User: I have a nanobody designed against ParE, a plasmid stabilization system protein from Bacillota. How does it sit on its target?

Target: MEYKIRFTPIAQGDMDDVWDEVFEASKNKEKTKNYVQEFIKEIIKKKEFPKSGIKIEYDGVFTGIYSVNYKAYKAFYRINEEYVEVLRILHSKQDYMKFIFSDEK

Starting nanobody: QVQLVESGGGSVQAGGSLRLSCAASGNIHTLLAAGWFRQGPGKEREGVASIGIADGKTYYTDSVKGRFTISQDNAKNTIYLQMNSLKPEDTAMYFCAGSNVYSDNNLDPGEYDYWGRGTQVTVSS

Predicted complex (target, then binder):
Amino acid sequence: MEYKIRFTPIAQGDMDDVWDEVFEASKNKEKTKNYVQEFIKEIIKKKEFPKSGIKIEYDGVFTGIYSVNYKAYKAFYRINEEYVEVLRILHSKQDYMKFIFSDEK
Amino acid sequence: QVQLVESGGGSVQAGGSLRLSCAASGNIHTLLAAGWFRQGPGKEREGVASIGIADGKTYYTDSVKGRFTISQDNAKNTIYLQMNSLKPEDTAMYFCAGSNVYSDNNLDPGEYDYWGRGTQVTVSS
């Protein structure tokens, strides 16, 4: 079965932060829009083979969370029967364990 | 959080053309799909065409294939429906819709989160 893609409300906010960061660096709305759309395209590709993402482990144990990279950012997602659900989007330099397993923003 | 505003509706004789526009604003960065829907008198709202915002993949209901084209202008955050070879049965209120969900079958109105107010298209014989 083919999966649908969706972003949690937190991940939607995370993508807004990506937009702001990329726009601040480029000062160009068109380039920023392309950046975000190419990132989304990489995420959408996971609908066919979602288990091909990078498995996220904690103390050597698979967390059930996968990631996909795009340039300076990582998208973290889980898979259920109908959805590839994007949970968080974080800069690659961030300690994602802090953000994935915490209620903090 | 997302506003959709349609324009371009009107009256035209059979065989004519119209181009509908849908301007999107608000929190649109994770809007994954957009579509056009229509509702004729006494009928249920039906999907006409859809487009994946990031990948440009399009779908059409069978009755409009070859006559209608959905497209987008990313610089203007606008989605278009070019309607050619119009028939009286195309007469309907046309709605723009947007979704935070991406799927290959995007013609189901139940999968869309945001809706415009609609624009009337009337095709006379």

Reply: The structures and binding changes here all come from computer prediction, not from lab measurement. Numbering runs sequentially along each chain, without an antibody scheme.

In CDR1, the binder's H29 rests against target D16 and W19, T30 against F7, Q12 and M15, and L32 against the hydrophobic I5, F7 and I40. In CDR2, A54 meets the helix carrying Q37, I40 and K41, while framework residues N74 and N77 hydrogen-bond to target K33.

CDR3 follows a target strand. Its Y102 forms a backbone-to-backbone hydrogen bond with I5 and lies against I5, I44 and K47. The binder's D104 and E111 form salt bridges with K47 and K4, respectively.

User: With that design as the reference, what does I53P/Y102F/D104W do?

Reply: This variant underperforms in silico by a wide margin. Binder P53 only grazes target Q37, as the isoleucine does, and F102 keeps the tyrosine's contacts. W104 gives up the salt bridge to K47 and hardly reaches E2. The binder's L32 also loses I40, and A54 loses K41. The grip on that helix seems looser, but no single change can be blamed.

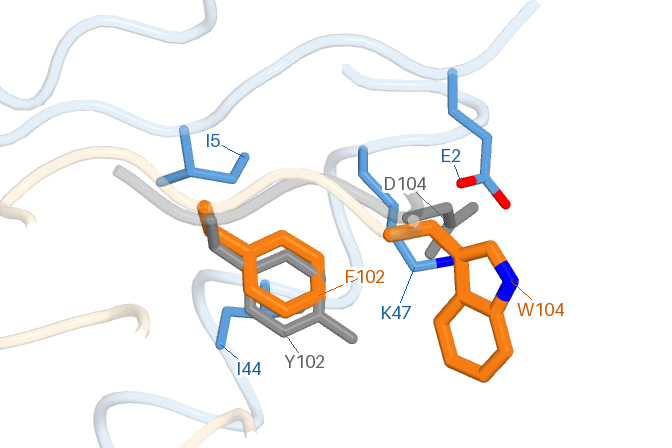
Y102F and D104W near target E2, I5, I44 and K47, with old side chains gray, new ones orange and target residues blue. Only one of the repeated predictions is pictured each time, with dashes for its possible hydrogen bonds; only those that persist from model to model count as bonds in the text.

User: What about L32F/Y102W/D104E?

Reply: It is predicted to bind more weakly. The larger F32 in CDR1 adds target I44 to the leucine's contacts, and W102 keeps the tyrosine's partners. E104 is still acidic, yet loses the K47 salt bridge while staying near the negative E2. Extra hydrophobic contact does not make this combination a gain.

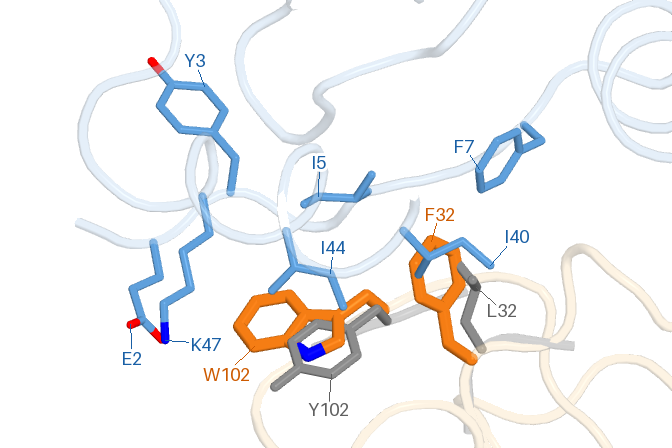
Y102W and L32F with target I5, F7, I40, I44 and K47.

User: And Y102F alone?

Reply: The predicted effect is negative. Removing the hydroxyl leaves the backbone bond to target I5 and the contacts with I5, I44 and K47 intact. Binder A54 slips away from Q37, but nothing at position 102 itself explains the decline.

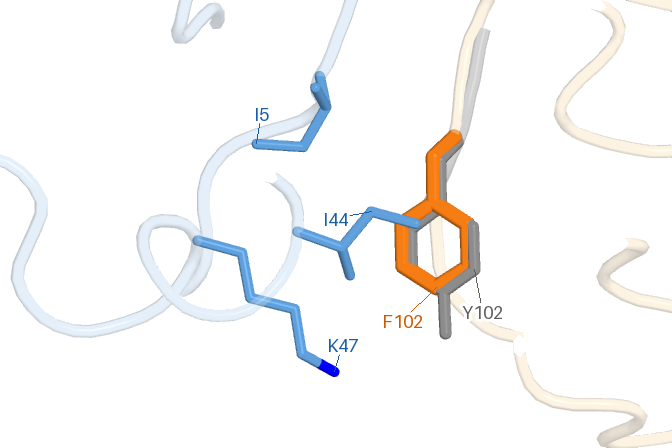
Y102F beside target I5, I44 and K47.

User: How does S103D, the next position in CDR3, fare?

Reply: Predicted binding is essentially unchanged. Like the serine, D103 touches target K4, and it adds a salt bridge to K47. The binder's K57 also no longer sits near that like-charged lysine. Both look favorable, but exposed charge pairs often gain little over their interactions with water, which may apply here.

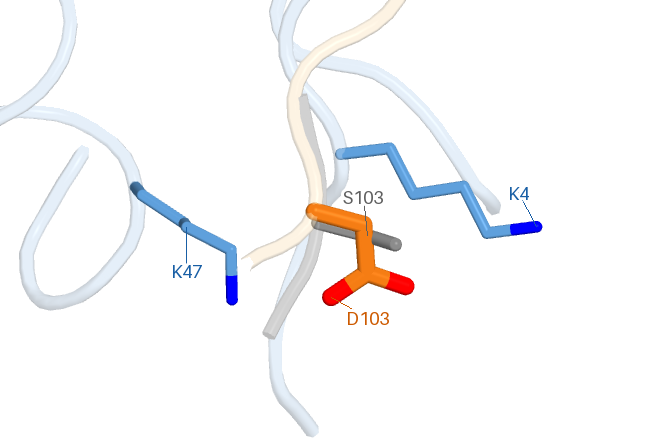
S103D with target K4 and K47.

User: What happens with D55N in CDR2?

Reply: It ties with the reference in silico. The aspartate only brushes target K41 and I44, whereas the neutral asparagine settles against K41. Binder K57 is again clear of K47. The charge at 55 appears to matter little, and the starting design remains the reference.

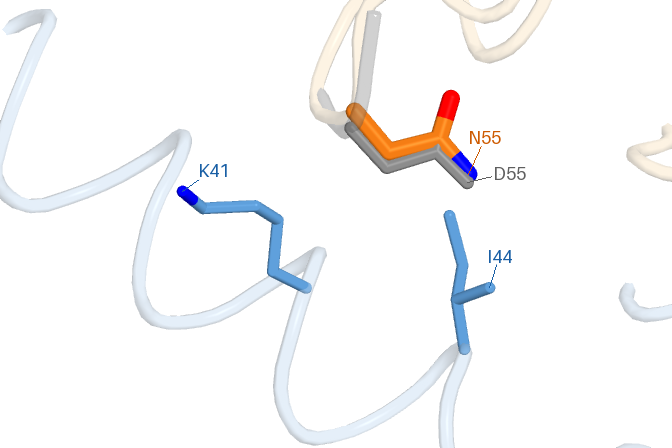
D55N next to target K41 and I44.

User: Can we look at H29Y/T30V/A54S?

Reply: This variant is predicted to bind much more weakly. Y29 keeps the histidine's contacts with target D16 and W19 and adds a hydrogen bond to D16. However, V30 retains only Q12, losing F7 and M15, and S54 retains only I40, losing Q37 and K41. The thinner packing plausibly outweighs the new bond, though the changes are not separated.

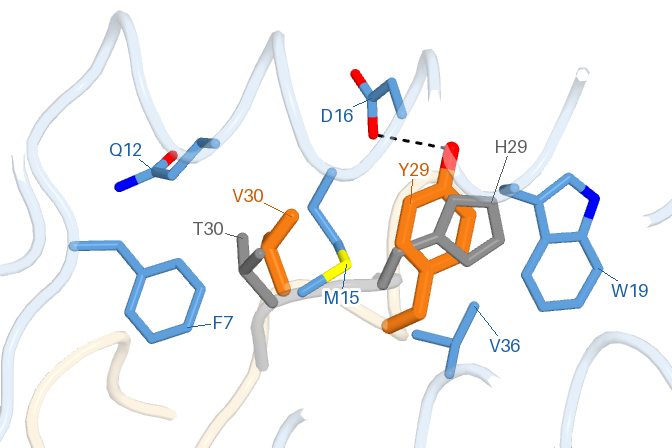
H29Y and T30V among target F7, Q12, M15, D16 and W19.

User: What does H29I/D55E/Y102V give?

Reply: It underperforms in silico. I29 leaves target D16 and W19 for K33, V36 and Q37, and CDR1 appears to rearrange. The binder's N27 takes over W19, T30 trades packing against F7 and Q12 for hydrogen bonds to Q12, and L32 loses I40. E55 now reaches I44, while the short V102 keeps I5 and I44 but misses K47. The displaced CDR1 is one possible cause.

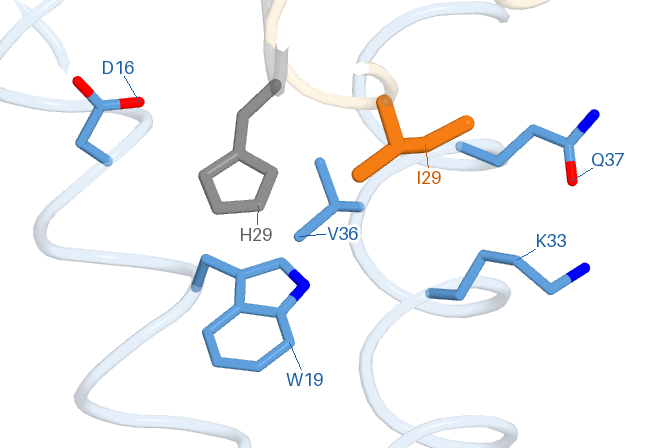
H29I with target D16, W19, K33, V36 and Q37.

User: Does E111Q in CDR3 make a difference?

Reply: The predicted effect is neutral. The glutamate lies against target K4 and forms a salt bridge with it, while the uncharged glutamine scarcely meets it. That ion pair therefore seems dispensable.

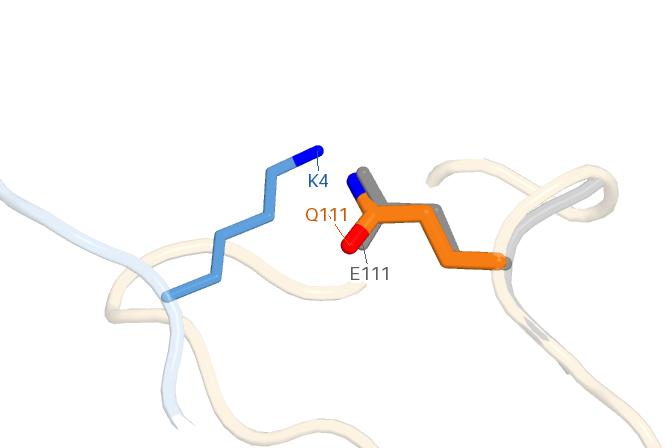
E111Q beside target K4.

User: How about T30N/L32I/Y102M?

Reply: The predicted effect is strongly negative. N30 hydrogen-bonds to target D16 and the Q12 backbone, and binder N27 also bonds to D16, but position 30 loses F7 and M15. I32, branched closer to the backbone than leucine, keeps only F7. M102 holds the backbone bond to I5 without the tyrosine's packing. Together, these suggest that added polar bonds are a poor substitute for covering the hydrophobic patch.

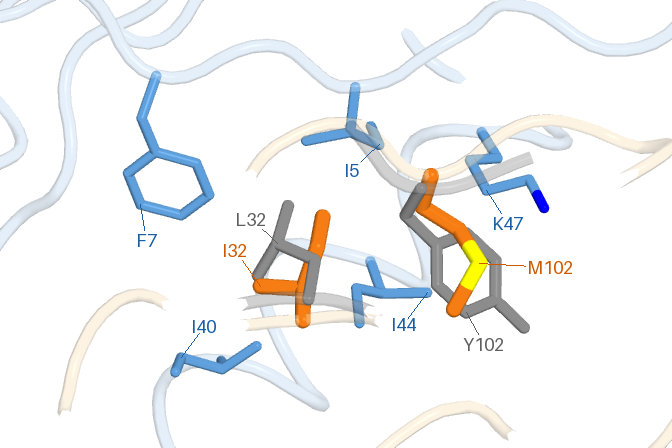
Y102M and L32I facing target I5, F7, I40, I44 and K47.

User: What does T30S do by itself?

Reply: It outperforms the reference in silico. Serine lacks the threonine's methyl group but still contacts target F7, Q12 and M15. The gains lie elsewhere: binder N27 hydrogen-bonds to D16, and N100 in CDR3 bonds to Q12 and pairs its backbone with that of F7. Meanwhile, A54 loses K41, and K57 is no longer close to K47.

The smaller side chain may let both loops settle more snugly, extending the pairing along the target strand. T30S is carried forward as the new reference.

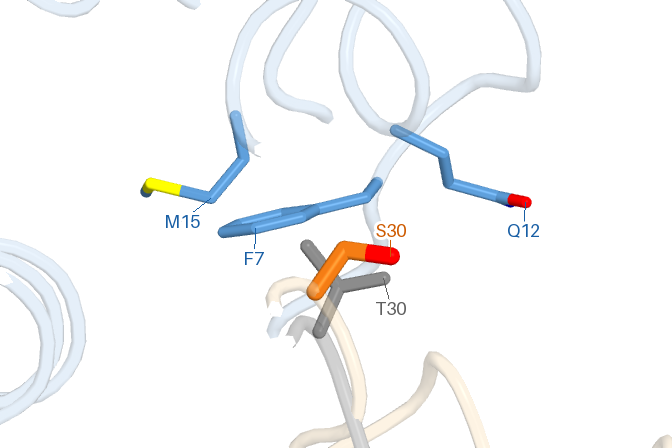
T30S against target F7, Q12 and M15.

User: How does Y102F behave on this background?

Reply: It is again predicted to bind more weakly. In this reference, Y102 bonds to the backbone of target I5 and rests against I44 and K47. F102 keeps all of that and adds packing with I5, so the contacts do not account for the loss.

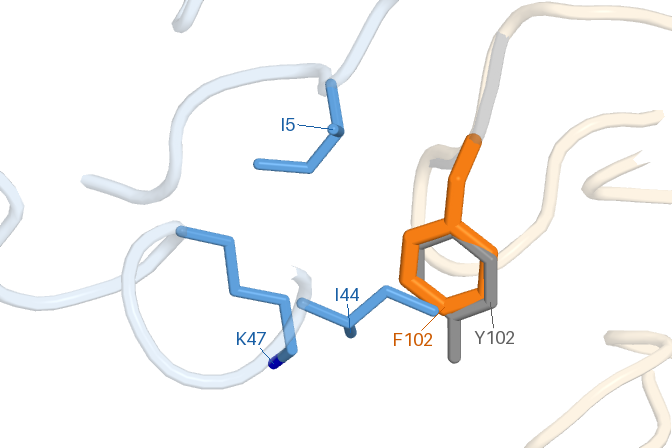
Y102F on the T30S background, with target I5, I44 and K47.

User: And S103P?

Reply: It underperforms heavily in silico. Proline largely loses the serine's contact with target K4. Next door, binder D104 leaves E2 and its K47 salt bridge to lie against K4, and Y102 gains contact with I5. Since aspartate is tolerated at 103, the likely problem is proline's rigid backbone, right beside the stretch that pairs with the target strand.

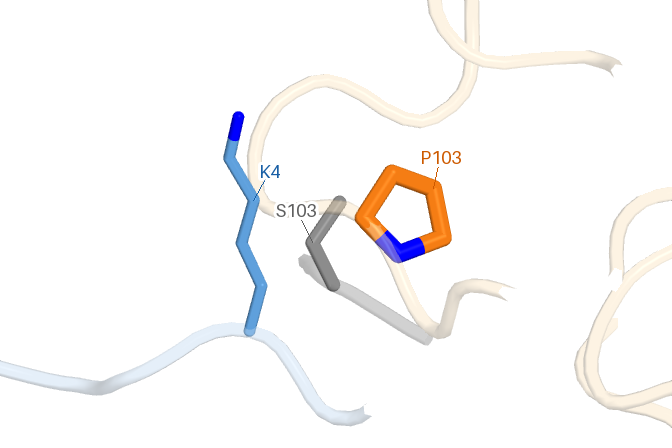
S103P next to target K4.

User: What is the result of H29R?

Reply: The predicted effect is negative. The reference's H29 touches only target W19, while R29 also contacts D16 and forms a salt bridge with D20. Binder V101 gains Y83, but N27 loses its hydrogen bond to D16. The long arginine may disturb how CDR1 sits, at a cost the salt bridge does not repay.

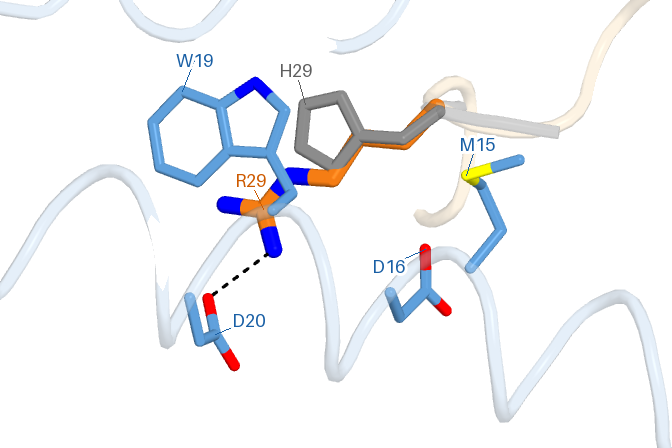
H29R with target M15, D16, W19 and D20.

User: What about Y102L?

Reply: It comes out about level with the reference in silico. Leucine keeps the backbone bond to target I5 and the contact with I44, but not K47. Binder D104 also loses its K47 salt bridge, and E111 its packing with K4. Neither the ring nor the hydroxyl at 102 therefore seems essential, though the contacts leave it unclear why leucine is tolerated and phenylalanine is not. The reference keeps Y102.

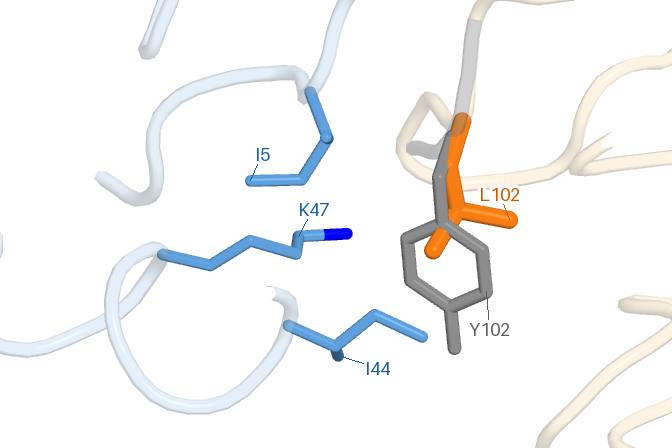
Y102L near target I5, I44 and K47.

User: How does A54H in CDR2 compare?

Reply: It is predicted to bind far more weakly. The alanine fits against target Q37 and I40. Histidine keeps I40 and makes a backbone hydrogen bond with Q37, and binder E111 gains a bond to Y83. However, the binder's L32 loses I40, N74 its bond to Q37, and N77 its bond to K33. The bulky ring probably wedges the nanobody away from this helix.

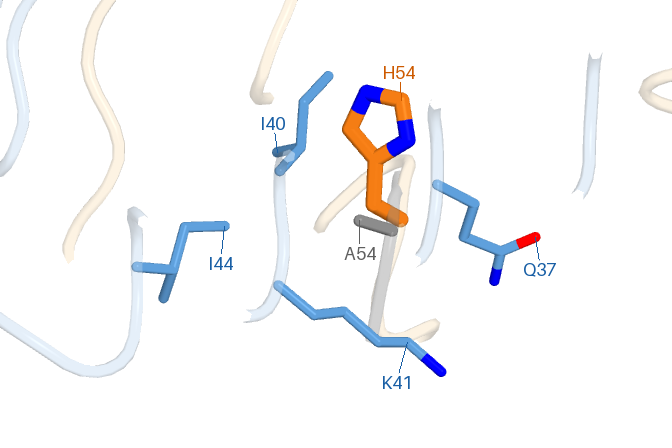
A54H facing target Q37, I40, K41 and I44.

User: And K57S/N100H/V101T?

Reply: This variant outperforms the reference in silico. Position 57 in CDR2 has no stable target contact with either side chain. H100 preserves the asparagine's backbone pairing with target F7 and its bond and packing with Q12. T101 keeps the valine's contact with K4 but loses R6. Elsewhere, binder Y102 regains packing with I5 and E111 bonds to Y83, while N27 loses its D16 bond and E111 its packing with K4.

Removing a positive charge may suit this lysine-rich surface, but the contacts give no clear explanation, and no change is isolated. All three are carried forward.

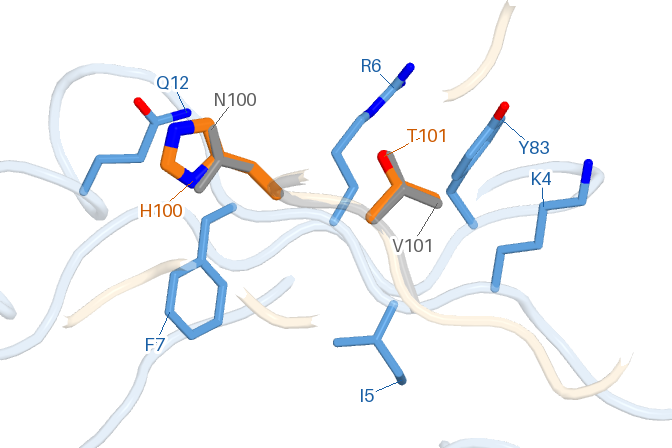
N100H and V101T along target K4, I5, R6, F7, Q12 and Y83.

User: Which design is best overall, and what does this target want from a binder?

Reply: The best is T30S/K57S/N100H/V101T, which has a confidently modelled interface and is predicted to bind much more tightly than the starting design.

Final nanobody: QVQLVESGGGSVQAGGSLRLSCAASGNIHSLLAAGWFRQGPGKEREGVASIGIADGSTYYTDSVKGRFTISQDNAKNTIYLQMNSLKPEDTAMYFCAGSHTYSDNNLDPGEYDYWGRGTQVTVSS

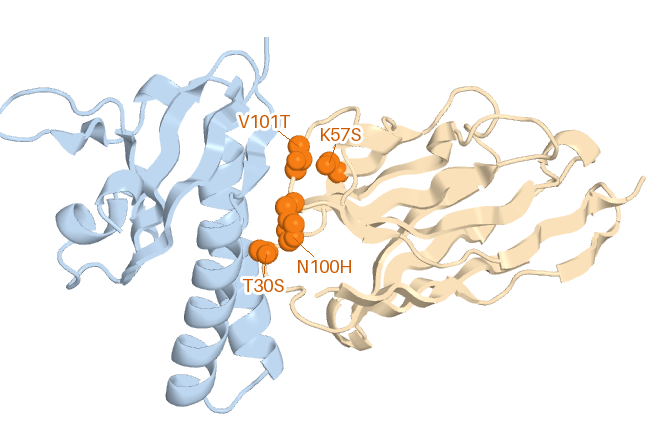
The whole final complex, with the target pale blue, the binder pale orange and side chains that differ from the start as orange spheres.

The predictions favor a CDR3 that pairs with the target strand, binder position 100 with F7 and 102 with I5. Histidine or asparagine at 100 also bonds to Q12. Position 102 does best with tyrosine or leucine against I44, and less well with phenylalanine. At 103, serine or aspartate fits, while proline is one to avoid.

In CDR1, they favor a small serine at 30 against target F7, Q12 and M15. The best design also retains L32 over I5, F7 and I40, and H29 against W19, where arginine does worse. Position 54 appears to need a small side chain such as alanine, leaving the binder's N74 and N77 within reach of the helix bearing K33 and Q37.

Individual charge pairs seem secondary, since adding a salt bridge at 103 or removing one at 111 barely shifts predicted binding. The main things to avoid are bulk that crowds that helix and combinations that gain polar contacts while uncovering target I5, F7, M15 and I40.